The target was streptomycin 3''-adenylyltransferase, or possibly one domain of it: MNQLRETVGWADRVLGGNLIGAYLHGSSVLGGLKPASDVDVLLVSRRSMDEQERRALLEGLLSISGSGDTARPVELTVVVQSEVRPWRYSPTCDFLYGEWLRADYEAGTVPRAEPMPDLALLISMTLTGDAPLTGPRPAQVLDPVPHADLVRASVAGIPELLDDLEGDTRNVLLTLARIWATLATGRIMPKDAAADWAVGQLPPEHRAVLEHARQLYLTCSYAEESWSEALGTRVRPHVDGVLAEIERLSSGAG

The starting nanobody, numbered sequentially along its chain rather than by an antibody scheme: QVKLQESGGGLVQPGESLTLSCAVSVRLSSIYALGWYRQAPGKQREMVASITNAGSTKYLDSVKGRFTVSRDNTKNTVKLQMNSLKPEDTAIYYCNALQMFRYGGEDYWGQGTQVTVSS

The two are predicted to dock like this:
Amino acid sequence: MNQLRETVGWADRVLGGNLIGAYLHGSSVLGGLKPASDVDVLLVSRRSMDEQERRALLEGLLSISGSGDTARPVELTVVVQSEVRPWRYSPTCDFLYGEWLRADYEAGTVPRAEPMPDLALLISMTLTGDAPLTGPRPAQVLDPVPHADLVRASVAGIPELLDDLEGDTRNVLLTLARIWATLATGRIMPKDAAADWAVGQLPPEHRAVLEHARQLYLTCSYAEESWSEALGTRVRPHVDGVLAEIERLSSGAG
Amino acid sequence: QVKLQESGGGLVQPGESLTLSCAVSVRLSSIYALGWYRQAPGKQREMVASITNAGSTKYLDSVKGRFTVSRDNTKNTVKLQMNSLKPEDTAIYYCNALQMFRYGGEDYWGQGTQVTVSS
């Protein structure tokens, strides 16, 4: 709560009249919010931020994220309205703050405008959640994202996702399940719900790997993540099966 | 992927001090939050102290004023200074690291170190 007010308040002071609105997205609006979840905010601006605005926003977010009584990590994304209304693929992210990038910020990186296909998902979640922190309702300032572009965005992220398969197996499997569920159903589900849906779609020989990943996720177990040799050998065949389904849905949607 | 190794546990008398240390296998700049949890026999694991990469600290009420958590980014360690120890502080103490990724966070745990405060 205090972090949301601080985040929006700082954004308003930095952007001033450039700020059209601030909106919740992510876990807060998908219905799967956990007590330790990120604070996920989308800002819609009138124009691209200049260097001074970028440095000021970054400096404040470094101080706000992970601070205060709740100490939640902040994720903040800025889009310029004219870059996403009318909607077009691939939209430009004007500024991205996330705690996985803190080392880069501390080394001197200042977030810059760059293409970000994930905005298709962020904007869709923002519209569905309809949760303004300030400004007009999201539907008054953003356009809907066509299903075909949700498909393109989800598929575009798969190569980078797969780079983490050995180091972050649980999260990769769950994210693939969510991509598959999104393509198949048109809805963006919480990870546990998407995994449950995907298990129901899989042939029996491919279910165990995903069931294990889901169980690790749901128990919030902090024991060492462990993949038996038998399950470990099933990971790649499972991934290949899911990728084949994603490819089929991408081509068929065409 | 992130490995944590605790040290500094032991047997002490009431009122004495201990310093727990946790060596972290990656640069602390890649870790969002570091902390100490404890588990007494037959009880649930509980958070004792945590420190975020922004320096924000949080403490279990019963240890406030007695325990201090700190991180040393140069040595890749997190420490718990435990002063004025009481028998009820007896537990296995676990180091924890929370690493944030684009699509979620991942917790890592050490094997634990025993702290025993004689009654």

All structures and binding effects described here were predicted by computation, not measured in a laboratory.

## Step 1: T52N

In the nanobody's CDR2, T52 lay against target G66 and hydrogen-bonded to its backbone. The substitution T52N was predicted to be very harmful, and the variant had no reliable binding pose. Asparagine can also form hydrogen bonds, but it lacks threonine's compact, branched shape, which may matter so close to the target's main chain.

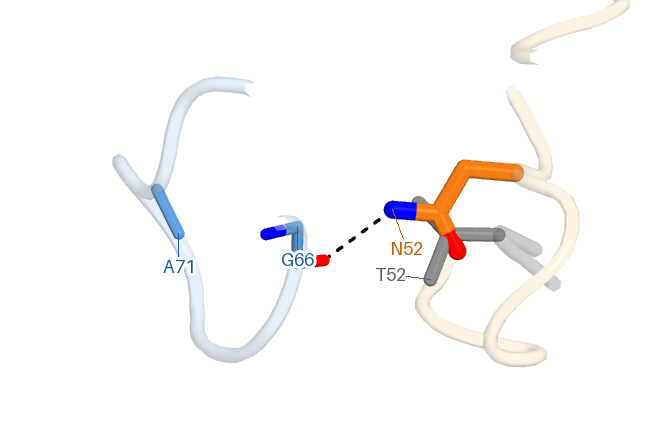
T52N near target G66 and A71, with the old side chain in gray, the new one in orange and target residues in blue. In every panel, a dashed line is a polar contact in that particular model; the text goes by what most predictions agree on, which may be fewer bonds.

## Step 2: R102S+Y103S+D107E

This step changed three CDR3 residues. Binder R102 rested on target W100 and formed a salt bridge with D118. Binder Y103 hydrogen-bonded to D118 and, through the backbone, to K191, while binder D107 had no lasting contact.

Computed binding went down sharply, and no dependable pose emerged. The serines were probably too short to reach target D118, although the substitutions were not tested separately.

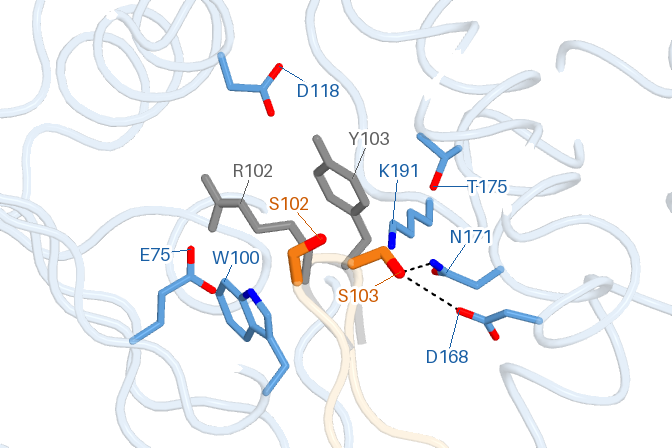
R102S and Y103S with target W100, D118, N171 and K191.

## Step 3: Y32H+T52Q+N53Y

In CDR1, Y32 touched target G66, P73 and E99 and hydrogen-bonded to the backbone of G66 and A71. Binder T52 also held G66, and binder N53 hydrogen-bonded to target E99 while leaning on target R102.

The variant ranked far lower than the parent sequence and could not be placed with confidence. A smaller, more polar ring at 32 and bulkier residues at 52 and 53 could each have disturbed this patch.

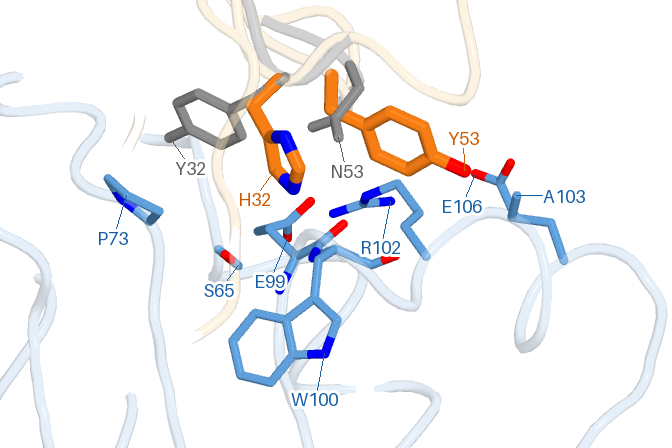
Y32H and N53Y near target P73, E99 and R102, with the variant laid onto the parent's pose.

## Step 4: Y32V

Here the tyrosine that covered target G66, P73 and E99 was replaced alone. Y32V was predicted to destabilize the complex severely, leaving no convincing pose. Valine is hydrophobic but short, so it probably could not span the surface that the ring had covered.

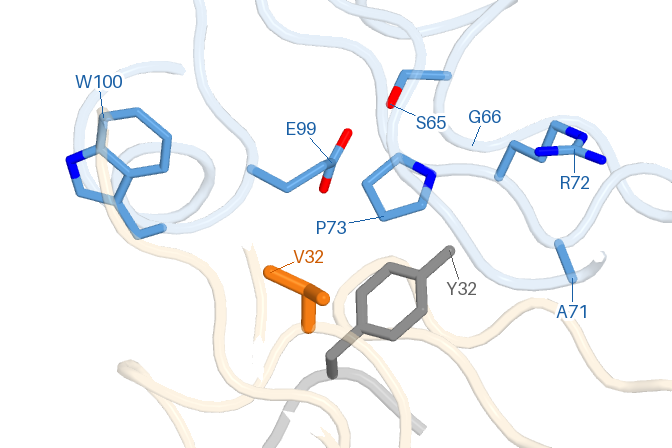
Y32V with target G66, A71, P73 and E99.

## Step 5: Y32R

The same tyrosine, seated against target G66, P73 and E99, next became arginine. This variant ranked about level with the parent sequence and was not kept.

Its pose was different, however, with binder R32 lying against target E160 in a salt bridge. The similar rank therefore described another arrangement and did not show that arginine suited the original site.

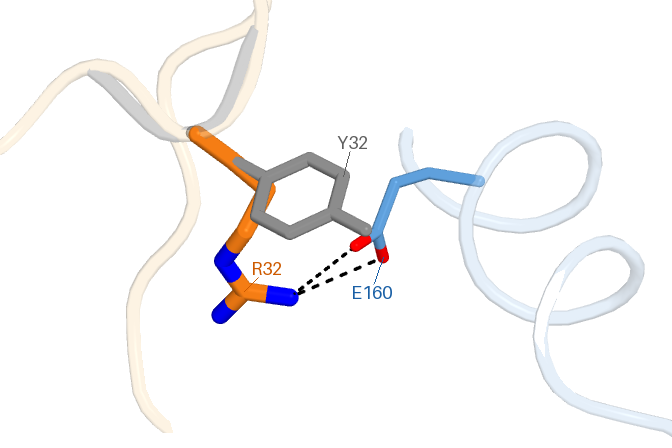
Y32R and target E160, with the old binder laid onto the new pose.

## Step 6: N53D

Binder N53 hydrogen-bonded to target E99 and touched target R102. The N53D variant was expected to be a weaker binder, and its pose was uncertain. Aspartate has nearly the same shape as asparagine, but it lacks the amide donor and carries a negative charge. Repulsion from E99 plausibly outweighed any attraction to the target's arginine.

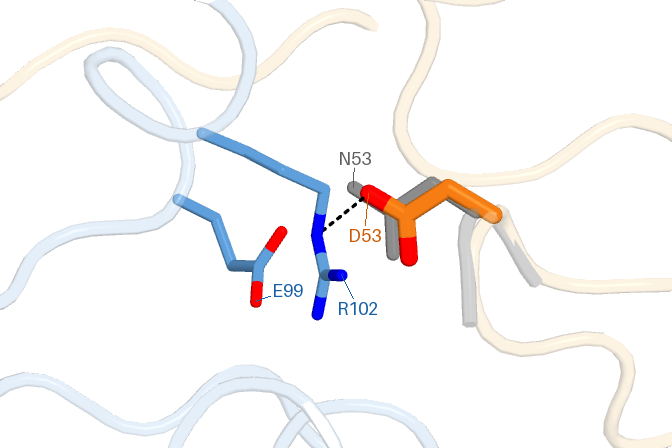
N53D with target E99 and R102.

## Step 7: N53D+S56T+F101A

Along with N53, the partner of target E99, this step replaced binder S56, which rested on target S67, and binder F101, which only grazed target W100 and D168.

Computed binding fell steeply, with no trustworthy pose. The drop exceeded that for N53D alone, suggesting an added cost from S56T, F101A or both.

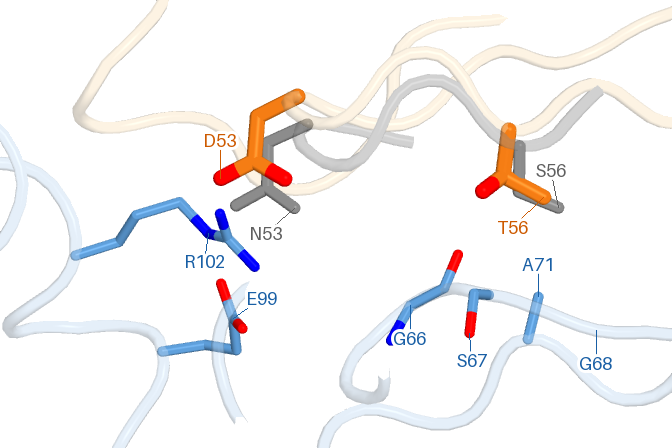
N53D and S56T near target S67, E99 and R102, with the variant laid onto the parent's pose.

## Step 8: Y103H

Binder Y103 hydrogen-bonded to target D118 and made a backbone hydrogen bond to K191. Y103H was predicted to be harmless but offered no gain, so the parent sequence stayed.

The histidine only brushed target D118, R178 and K191. Elsewhere, binder E106 gained contact with target N171, and binder T52 lost its packing on G66. The tyrosine's hydrogen bonds thus appeared dispensable, which hinted that R102S may have mattered more in step 2.

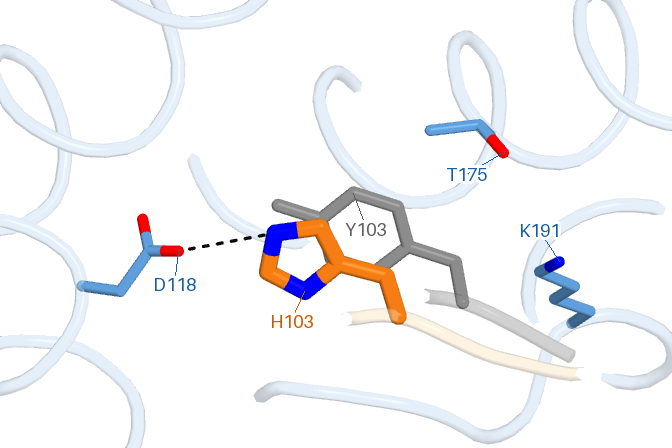
Y103H with target D118, T175 and K191.

## Step 9: G105D

In CDR3, G105 made only glancing contact with target R170 and N171. With G105D, computed binding went up, and the variant became the parent sequence.

The aspartate formed a salt bridge with R170 and backbone hydrogen bonds to R170 and N171. Placing a negative charge beside the target's arginine probably helped secure a loosely attached part of the loop.

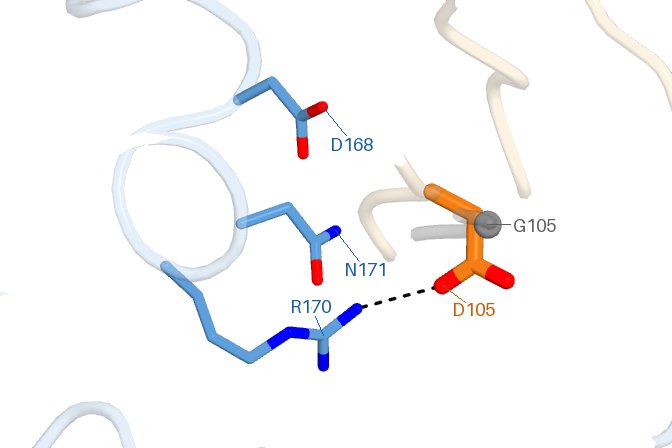
G105D with target D168, R170 and N171.

## Step 10: S29Y

In CDR1, S29 sat against target A103. S29Y left the ranking essentially unchanged and was not carried forward.

The tyrosine touched both A103 and E106 of the target. Binder D105 gained a salt bridge with target K34, while binder N53 lost a hydrogen bond to target R102. There seemed to be room for a ring here, but no net benefit.

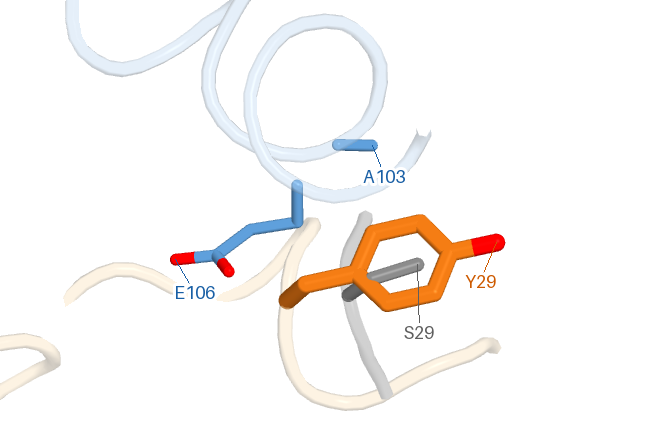
S29Y with target A103 and E106.

## Step 11: Y32F

Y32F removed only the hydroxyl from the residue that lay on target G66, P73 and E99 and hydrogen-bonded to the backbone of G66 and A71. It was predicted to stabilize the complex and joined G105D in the parent sequence.

Phenylalanine kept the packing without those hydrogen bonds, and binder N53 lost its hydrogen bond to target R102. Together with Y32V, this suggested that the ring was what mattered in this pose. The hydroxyl may not have repaid the cost of shedding its water, though the contacts alone did not explain the gain.

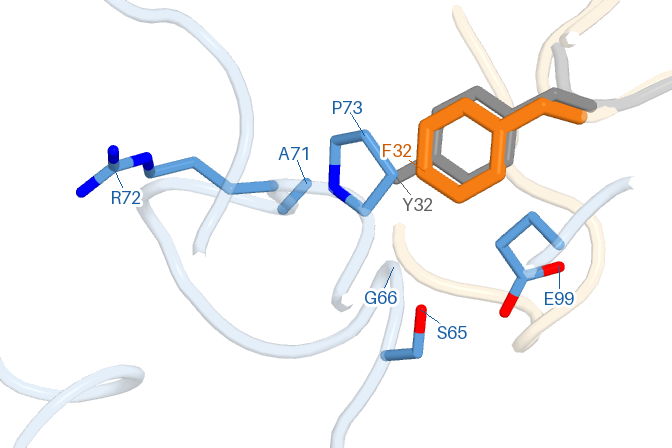
Y32F with target G66, A71, P73 and E99.

## Step 12: E106S

Binder E106, in CDR3, formed a salt bridge with target R170 but also sat near the like charge of target D168. E106S was predicted to be neutral and was not retained.

The serine hydrogen-bonded to D168, and framework residue W109 lost contact with target Y222. Relief from repulsion may have roughly balanced the loss of the salt bridge.

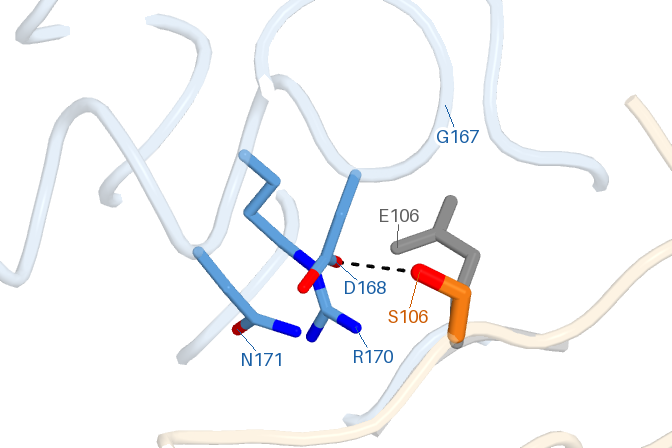
E106S with target G167, D168, R170 and N171.

## Step 13: F32D+N53A+S56T

Binder F32 covered target G66, P73 and E99, and N53 contacted target E99 and R102. Binder S56 touched target S67 and hydrogen-bonded to the backbone of G68.

The variant was expected to be a much weaker binder and had no credible pose. It exchanged the ring for a negative charge near target E99 and removed the amide that bonded to that glutamate. Either could have been costly, and the share of S56T remained unknown.

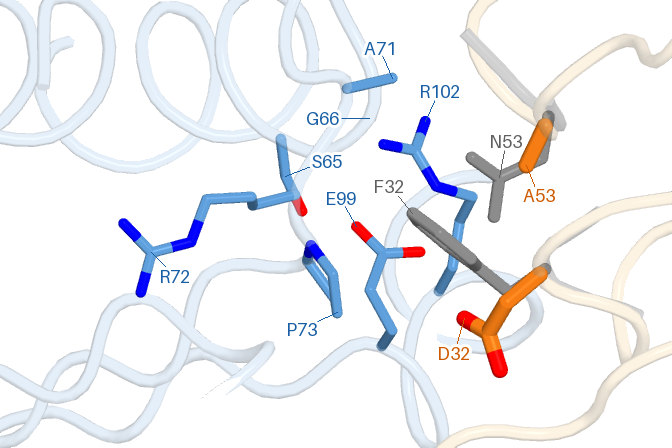
F32D and N53A near target G66, P73, E99 and R102, with the variant laid onto the parent's pose.

## Step 14: F101L+D105S+E106R

In the parent sequence, F101 lay against target D168. Binder D105 and E106 both formed salt bridges with target R170, with D105 adding a backbone hydrogen bond and E106 still close to D168. The variant ranked higher and became the parent sequence.

Binder R106 lay against target G167 and hydrogen-bonded to its backbone. L101 only skimmed target W100 and D168, as S105 did K34. Reversing the charge near D168 may have helped, but no variant isolated that effect. The salt bridges to R170, including the one gained in step 9, were apparently replaceable.

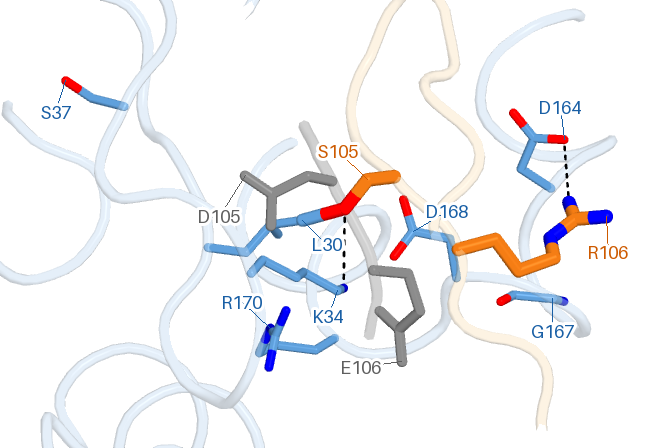
D105S and E106R with target K34, G167, D168 and R170.

## Step 15: S56V+L98E+S105G

Binder S56 touched target S67 and hydrogen-bonded to the G68 backbone. In CDR3, L98 had no persistent target contact, and S105 lightly touched target K34. The combination was predicted to be harmful and was dropped.

V56 contacted target S67 and A71 but lost the bond to G68, E98 made no stable contact, and G105 formed a backbone hydrogen bond to target R170. Binder K58 gained a hydrogen bond to the backbone of target T70, while S29 left target A103. Losing the hydroxyl at 56 may have hurt, as may the new charge at 98.

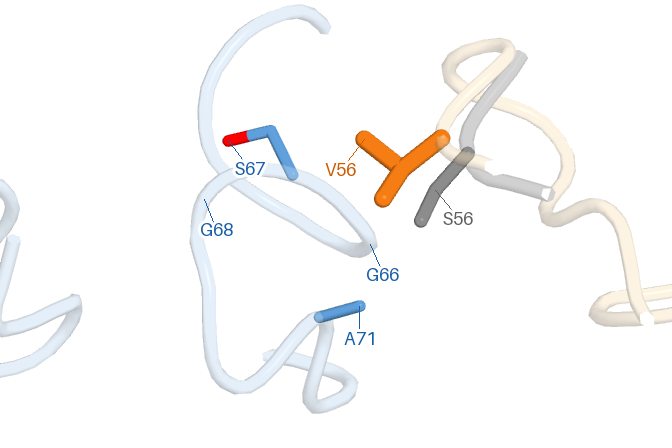
S56V with target G66, S67, G68 and A71.

## Step 16: S29G+A54W+L98S

Binder S29 rested on target A103, A54 fitted against target G66 and S67, and L98 had no regular partner on the target.

The variant ranked far lower, with no well-defined pose, and the parent sequence stood. Tryptophan may have been too large for alanine's place beside the target loop, although the other substitutions could have altered the binder's own loops.

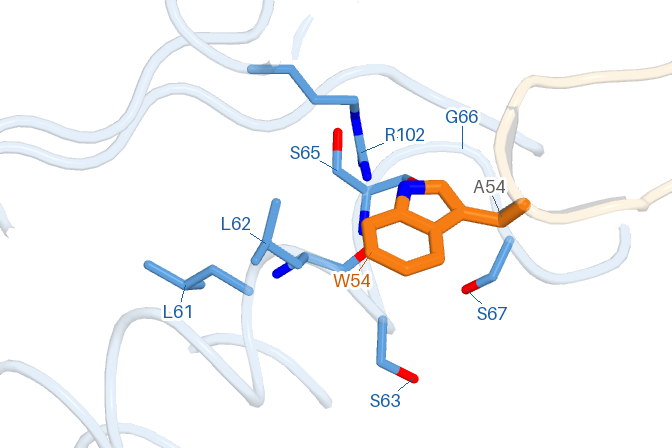
A54W near target S65, G66 and S67, with the variant laid onto the parent's pose.

## The final design and the target's preferences

The best design came from step 14 and differed from the start by Y32F+F101L+G105S+E106R. It ranked far higher than the starting nanobody, and its interface was predicted with moderate confidence.

Final sequence: QVKLQESGGGLVQPGESLTLSCAVSVRLSSIFALGWYRQAPGKQREMVASITNAGSTKYLDSVKGRFTVSRDNTKNTVKLQMNSLKPEDTAIYYCNALQMLRYGSRDYWGQGTQVTVSS

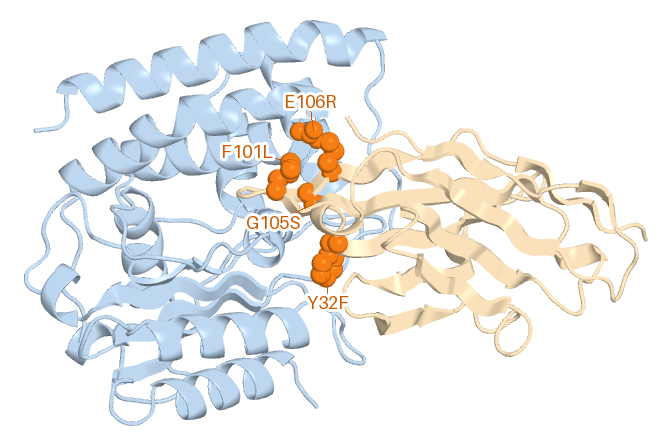
The final complex, with the target in pale blue, the binder in pale orange and the side chains that differ from the start as orange spheres.

The predictions favored a close fit around the target's G66 loop and E99. At binder position 32 they preferred an aromatic ring, phenylalanine over tyrosine, covering target G66, P73 and E99, with binder M100 also touching P73 and E99. In CDR2 they favored threonine at 52 and a neutral hydrogen-bond donor, asparagine, at 53. Small residues at 54 and 56 also appeared suitable, though these were changed only in combinations.

In CDR3, the best design kept binder R102 against target W100 and D118 and placed R106 at target G167, consistent with a preference for positive charge near these acidic surroundings. Positions 29, 103 and 105 were more tolerant. The predictions argued against a short side chain at 32, asparagine at 52 and negative charge facing target E99. Less certainly, they also disfavored bulk at 54 and shortening binder R102 and Y103 together.